Student: The surface this binder covers is a stretch of beta sheet, bordered by loops and glutamate-rich helical turns, on a DUF6907 domain-containing protein from Streptomyces.

The target sequence: MTETSLPRPECPQWCATDHEPEMPHAAEEGYLHVSAPYRVHLPSHPELDSDRQRDLTLDVVAMQRPGSAPEPARIELSLQGANSRTDESFAVIAGPLALDQALDQLRQAAAALETWRGLLESRPRGD

The starting minibinder, 89 residues long: SFANEKPLTPEQIEEVREKARNLFKNIKRLSKSGEYAAKVLSEKNLDRFVEKLEKMPKYAELLLKKLRYRMTVDPDEAVEFVRRFLARQ

How do they meet?

Tutor: Mainly through the binder's fourth helix. Its Y59 lies against target P21, E22, H25 and E29, while its K65, K66 and R68 pair with target carboxylates. All structures and binding changes here are computed, not measured in a lab.

Student: How would you categorise K25R with K65L?

Tutor: As affinity-neutral in the prediction, so the start remains the running best. Binder position 25 has no steady contact either way. L65 still touches target L32 but gives up V34 and the D59 salt bridge, suggesting that bridge is dispensable here.

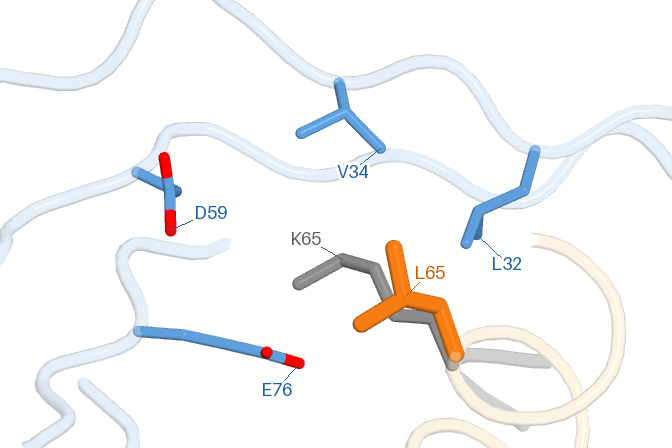
K65L beside target L32, V34, D59 and E76, with the old side chain gray, the new one orange and target residues blue. In every panel, a dashed line is a polar contact in that particular model; the text counts only contacts that most of the models share.

Student: What is the effect of N22A with K66R?

Tutor: Very unfavourable: predicted binding suffers greatly. A22 loses the hydrogen bond to target D87. R66 keeps the salt bridge to target E22 but no longer rests on Y31 and L32. Arginine's broad tip may fit poorly there, though either change could be responsible.

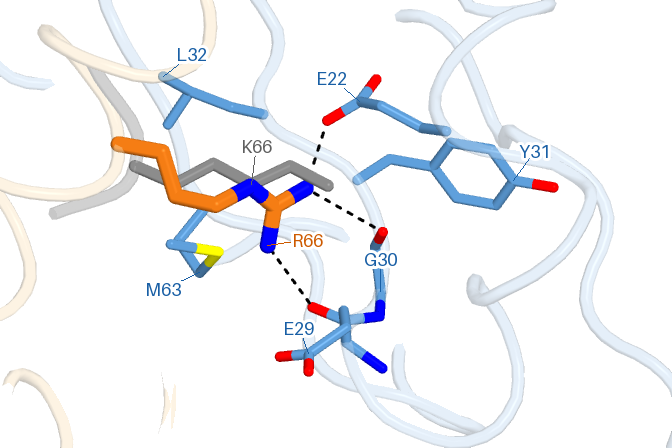
K66R among target E22, E29, G30, Y31 and L32.

Student: Do F2L, K19R and L63Y strengthen binding?

Tutor: Yes, modelled binding strengthens, and this variant becomes the running best. R19 makes a salt bridge to target E88, where lysine had no steady partner. Leucine 63 only grazed target E29, whereas tyrosine lies against P21 and hydrogen-bonds to its backbone. Both plausibly help; binder position 2 makes no lasting contact.

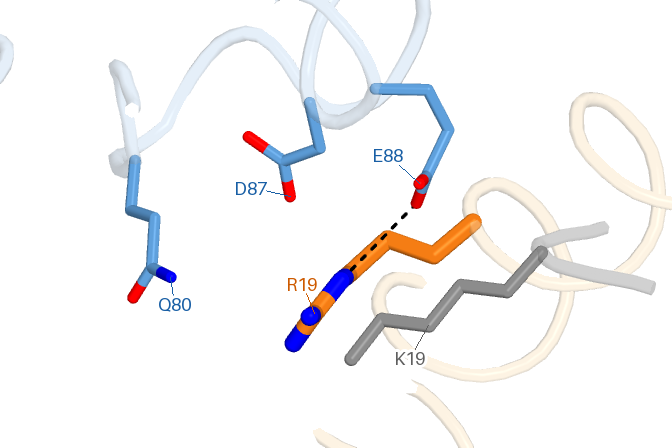
K19R near target Q80, D87 and E88.

Student: Do R70G, E77A and R84E leave binding unchanged?

Tutor: No, predicted binding goes down. G70 drops a hydrogen bond to the target's E29 backbone, and A77 loses the salt bridge to target R65. E84 trades contact with target E28 for a negative charge near E29, probably a repulsive pairing.

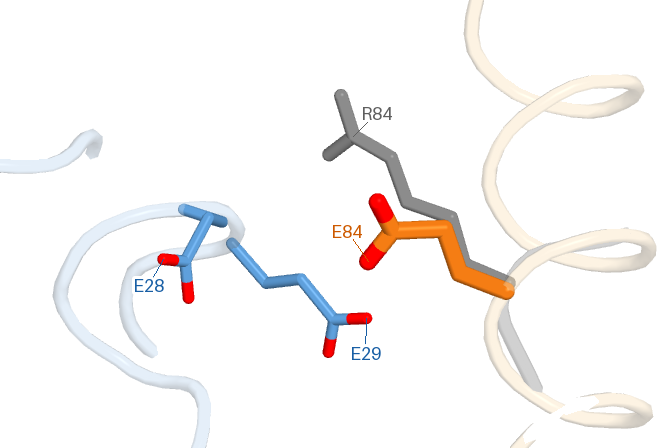
R84E near target E28 and E29.

Student: Which category fits Y59L, R68H and T72Q?

Tutor: Strongly affinity-reducing, as computed. L59 loses the hydrogen bond to target D18, and H68 the salt bridge to target E76. Q72 still bonds to target R74, but neither it nor H68 retains contact with target F90. The binder also shifts, and no single cause can be separated out.

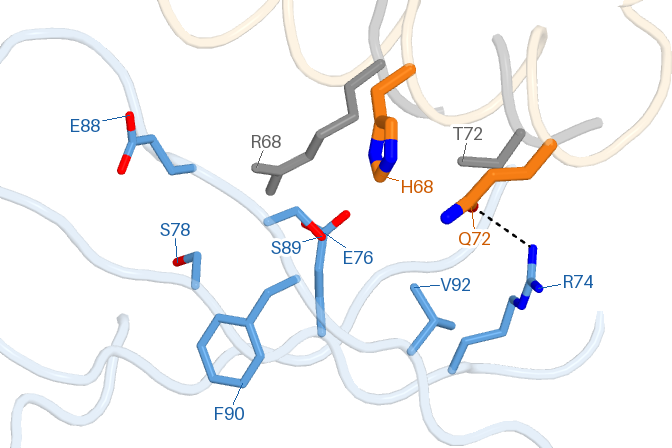
R68H and T72Q by target R74, E76, S89 and F90.

Student: How would you characterise R68Y with R70Y?

Tutor: Favourable: predicted binding improves, and both enter the running best. Y68 exchanges the bridge to target E76 and contact with F90 for packing against E76, S89 and V92, so a ring may serve better than a charge. Y70 keeps the bond to target E29's backbone, touches M63 and removes a positive charge near R65. The binder shifts, and its L8, Q12 and E15 meet target loop residues 83 to 85.

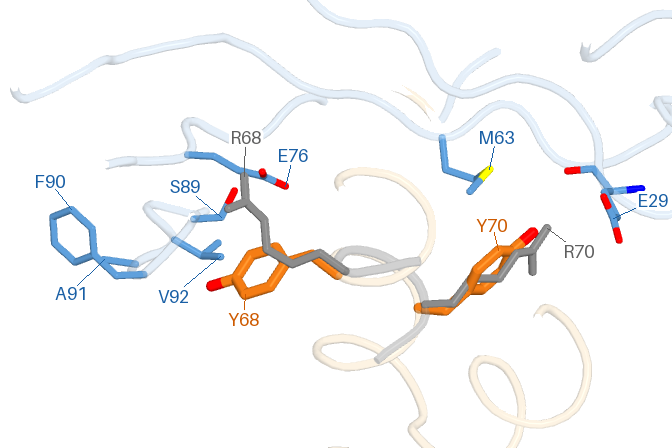
R68Y and R70Y with target E29, M63, E76, S89 and V92.

Student: Does K6W with Y59N tighten binding?

Tutor: No, it is predicted to get much weaker. W6 loses lysine's faint contact with target R85. N59 still touches target P21 but loses both packing and a hydrogen bond with D18, perhaps because asparagine lacks tyrosine's reach.

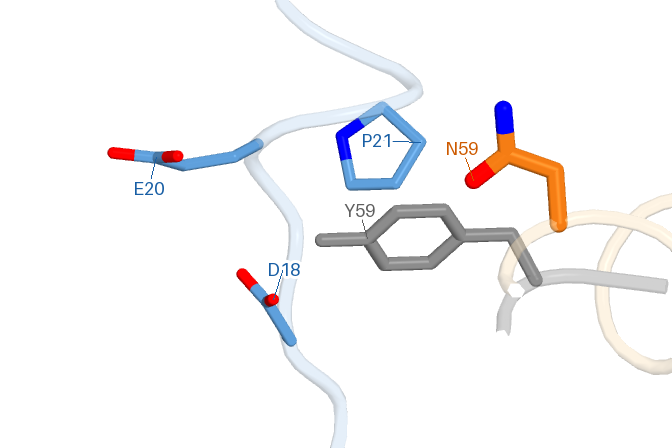
Y59N beside target D18, E20 and P21.

Student: Is binding the same after V16Q and R19H?

Tutor: No, computed binding goes up, making this the running best. Q16, like valine, only brushes target T86. H19 rests on target T86 and E88, giving up arginine's E88 bridge and D87 backbone bond. It also removes a like charge near target R54, which may outweigh those losses. Elsewhere, binder Y59 moves from target D18 to H25 and E29.

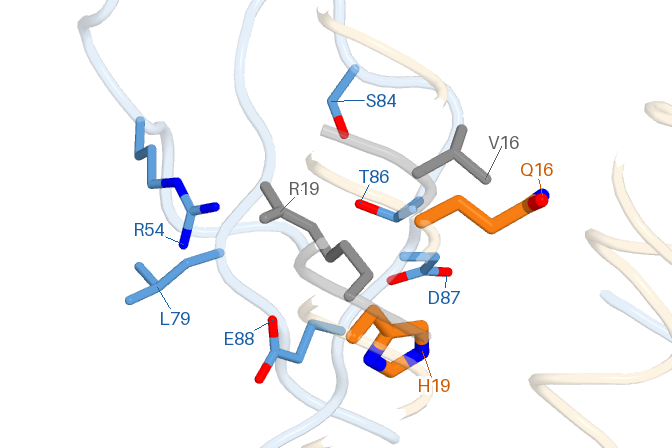
R19H and V16Q near target R54, T86, D87 and E88.

Student: How would you classify Y63N with Y70M?

Tutor: As sharply affinity-reducing in the model. N63 loses the ring's contact with target E29, while M70, like the tyrosine, hardly reaches the target. Binder Y59 also loses its bond to target E29, so loosening around that glutamate is a plausible cause.

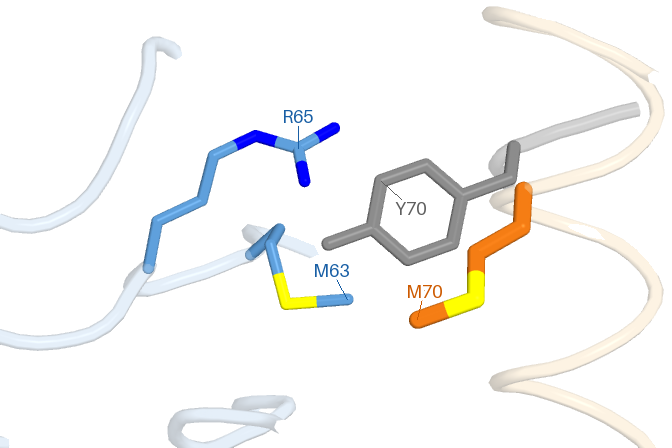
Y70M near target M63 and R65.

Student: What effect do K6R, L8P and Y68A have?

Tutor: An unfavourable one: predicted binding suffers badly. R6 still skims target R85, but P8 loses leucine's contact with it. A68 appears too short to cover target E76, S89 and V92, so two patches lose packing together.

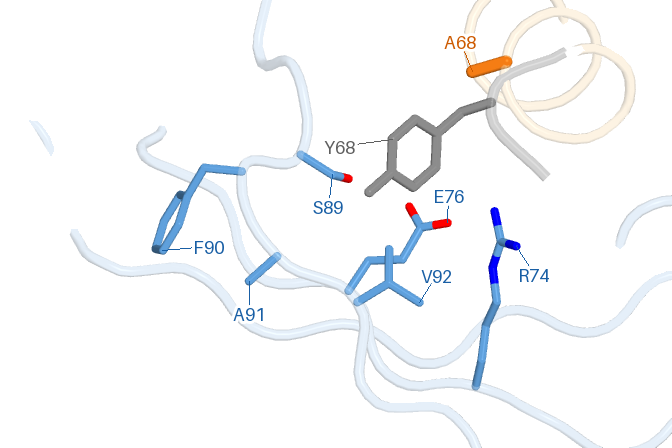
Y68A facing target E76, S89, F90 and V92.

Student: Do E61Y and K66R make binding stronger?

Tutor: No, modelled binding gets far weaker. Y61 swaps a salt bridge with target R85 for a hydrogen bond to D59. R66 keeps its bridge to target E22, but loses the E29 bridge and packing with Y31 and M63. The binder shifts, possibly because both anchors are disturbed.

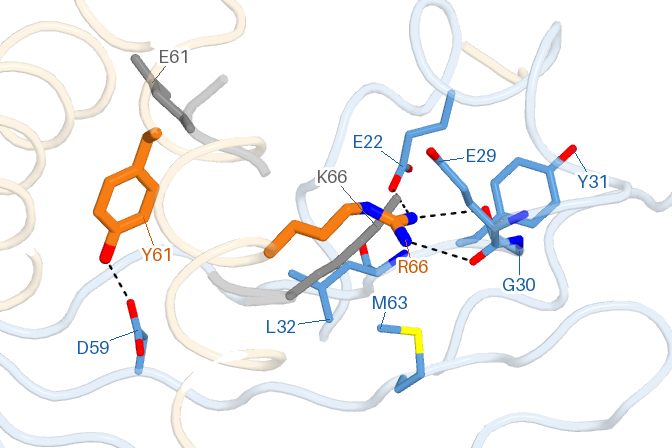
K66R and E61Y among target E22, E29, Y31, L32 and D59.

Student: Do L62W and Y69W leave binding as it is?

Tutor: No, predicted binding falls steeply. W62 keeps target T17 but leaves E22 for L32 and V34. W69 touches more target residues yet loses tyrosine's hydrogen bond to target E71. The larger rings may unseat the binder, whose E61 also loses its bridge to target R85.

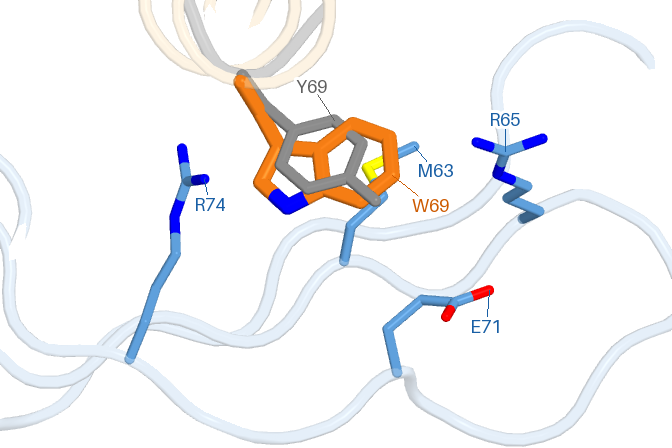
Y69W against target M63, R65, E71 and R74.

Student: Where do Y68R, Y70H and V73K fall?

Tutor: They are predicted to be strongly affinity-reducing. R68 touches target F90 instead of E76, S89 and V92, and H70 stays marginal. K73 gains a salt bridge to target E71, apparently too little compensation as the binder shifts and loses contacts with target N83 and R85.

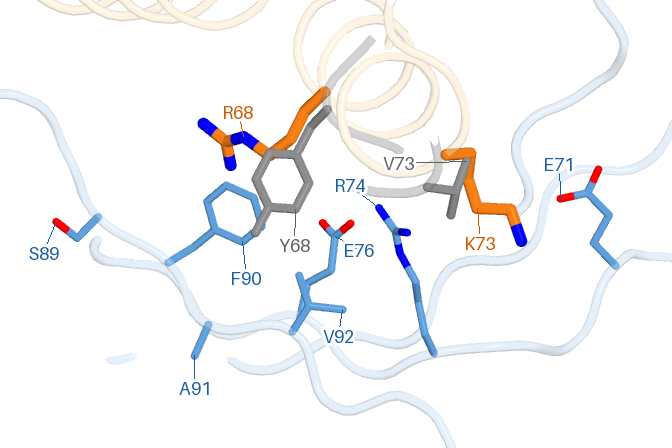
Y68R and V73K by target E71, E76, S89, F90 and V92.

Student: How do E15L, Y59L and K66W affect binding?

Tutor: Unfavourably: computed binding suffers. L15 trades a hydrogen bond with target S84 for contact with T86, and L59 loses target H25 and E29. W66 packs broadly but cannot form lysine's salt bridges to target E22 and E29. Packing alone seems a poor substitute for these polar links.

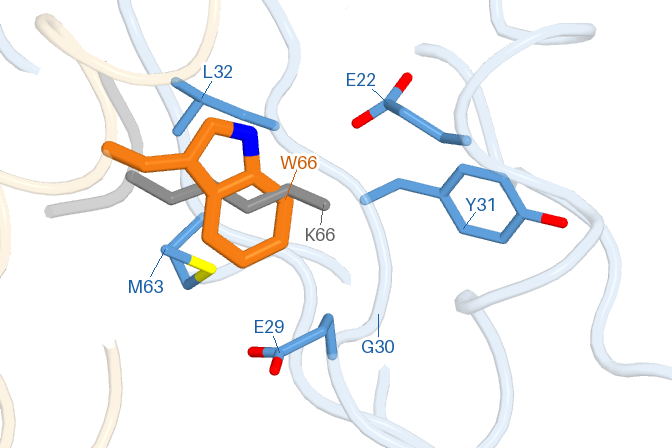
K66W among target E22, E29, Y31, L32 and M63.

Student: Does Y63F with K65R strengthen binding?

Tutor: No, predicted binding stays about the same, and neither change is kept. F63 still lies on target E29, suggesting the hydroxyl is unnecessary. R65 preserves the bridges to target D59, E76 and D87, though not the V34 contact or S89 hydrogen bond.

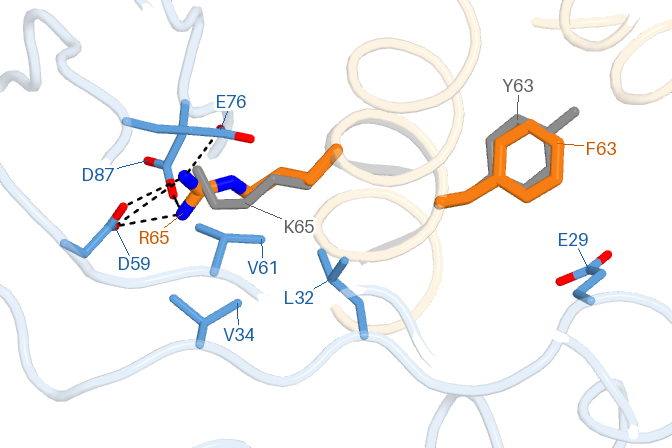
K65R and Y63F with target E29, L32, D59, E76 and D87.

Student: Is binding unaltered by E61V and L62M?

Tutor: No, it goes down in the prediction. V61 touches target R85 and D87 but has no charge to pair with the arginine. M62 keeps target E22 and loses T17. Either loss could matter.

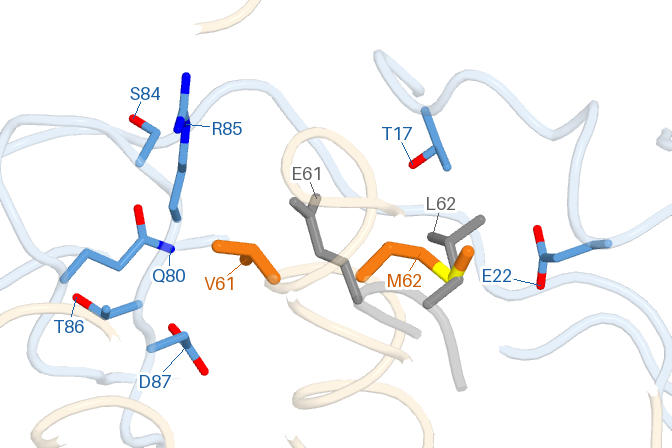
L62M and E61V near target T17, E22, R85 and D87.

Student: How would you categorise P57N, K65P and F85M?

Tutor: As severely affinity-reducing in the prediction. The binder cannot be placed reliably, so there are no new contacts to interpret. Its P57 and F85 had only glancing contacts, whereas its K65 bridged target D59, E76 and D87. Proline removes that charge and may distort the helix.

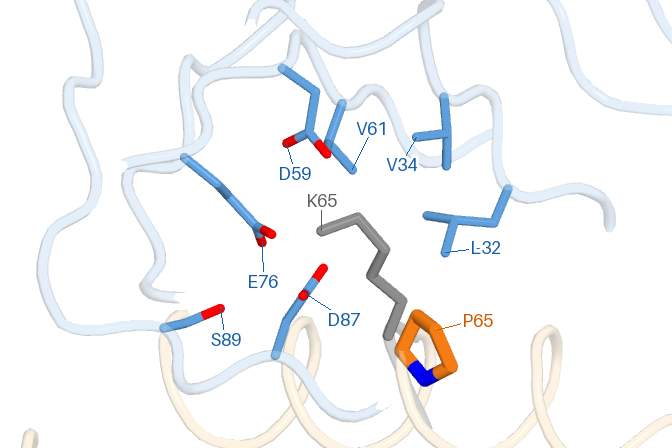
K65P with target L32, V34, D59, E76 and D87.

Student: Which design is best overall?

Tutor: The one carrying F2L, V16Q, K19H, L63Y, R68Y and R70Y. It is predicted to bind far better than the start, with a confidently modelled interface.

Its sequence: SLANEKPLTPEQIEEQREHARNLFKNIKRLSKSGEYAAKVLSEKNLDRFVEKLEKMPKYAELYLKKLYYYMTVDPDEAVEFVRRFLARQ

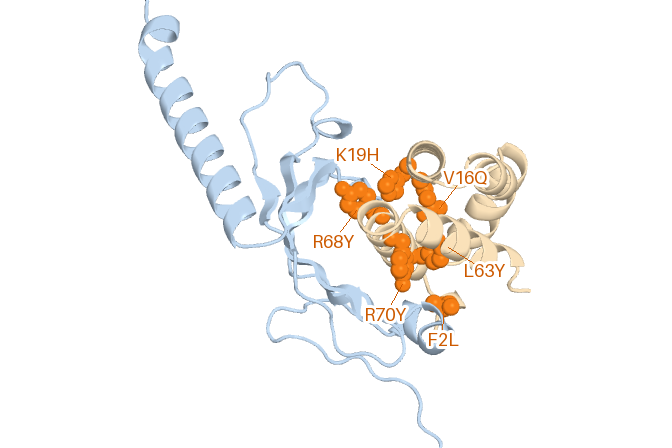
The final complex, with the target pale blue, the binder pale orange and side chains that differ from the start as orange spheres.

Student: What does this target want from a binder?

Tutor: The changes come in groups, so individual roles are inferred. The predictions favour a fourth helix mixing rings with well-placed charges: tyrosine at 59 against target P21, H25 and E29, tyrosine or phenylalanine at 63, and tyrosine at 68 over target E76, S89 and V92. They favour lysine at 66 for target E22 and E29. Binder position 65 appears more tolerant, accepting arginine and, in the starting design, leucine.

Around that core, they favour keeping binder L62 and Y69, with histidine at 19 and glutamates at 61 and 77 facing target R85 and R65 respectively. They argue against shrinking the rings at binder positions 59, 63 and 68, replacing lysine 66 even with arginine, putting tryptophans at both 62 and 69, adding negative charge beside target E29, or placing proline in the middle of the binding helix.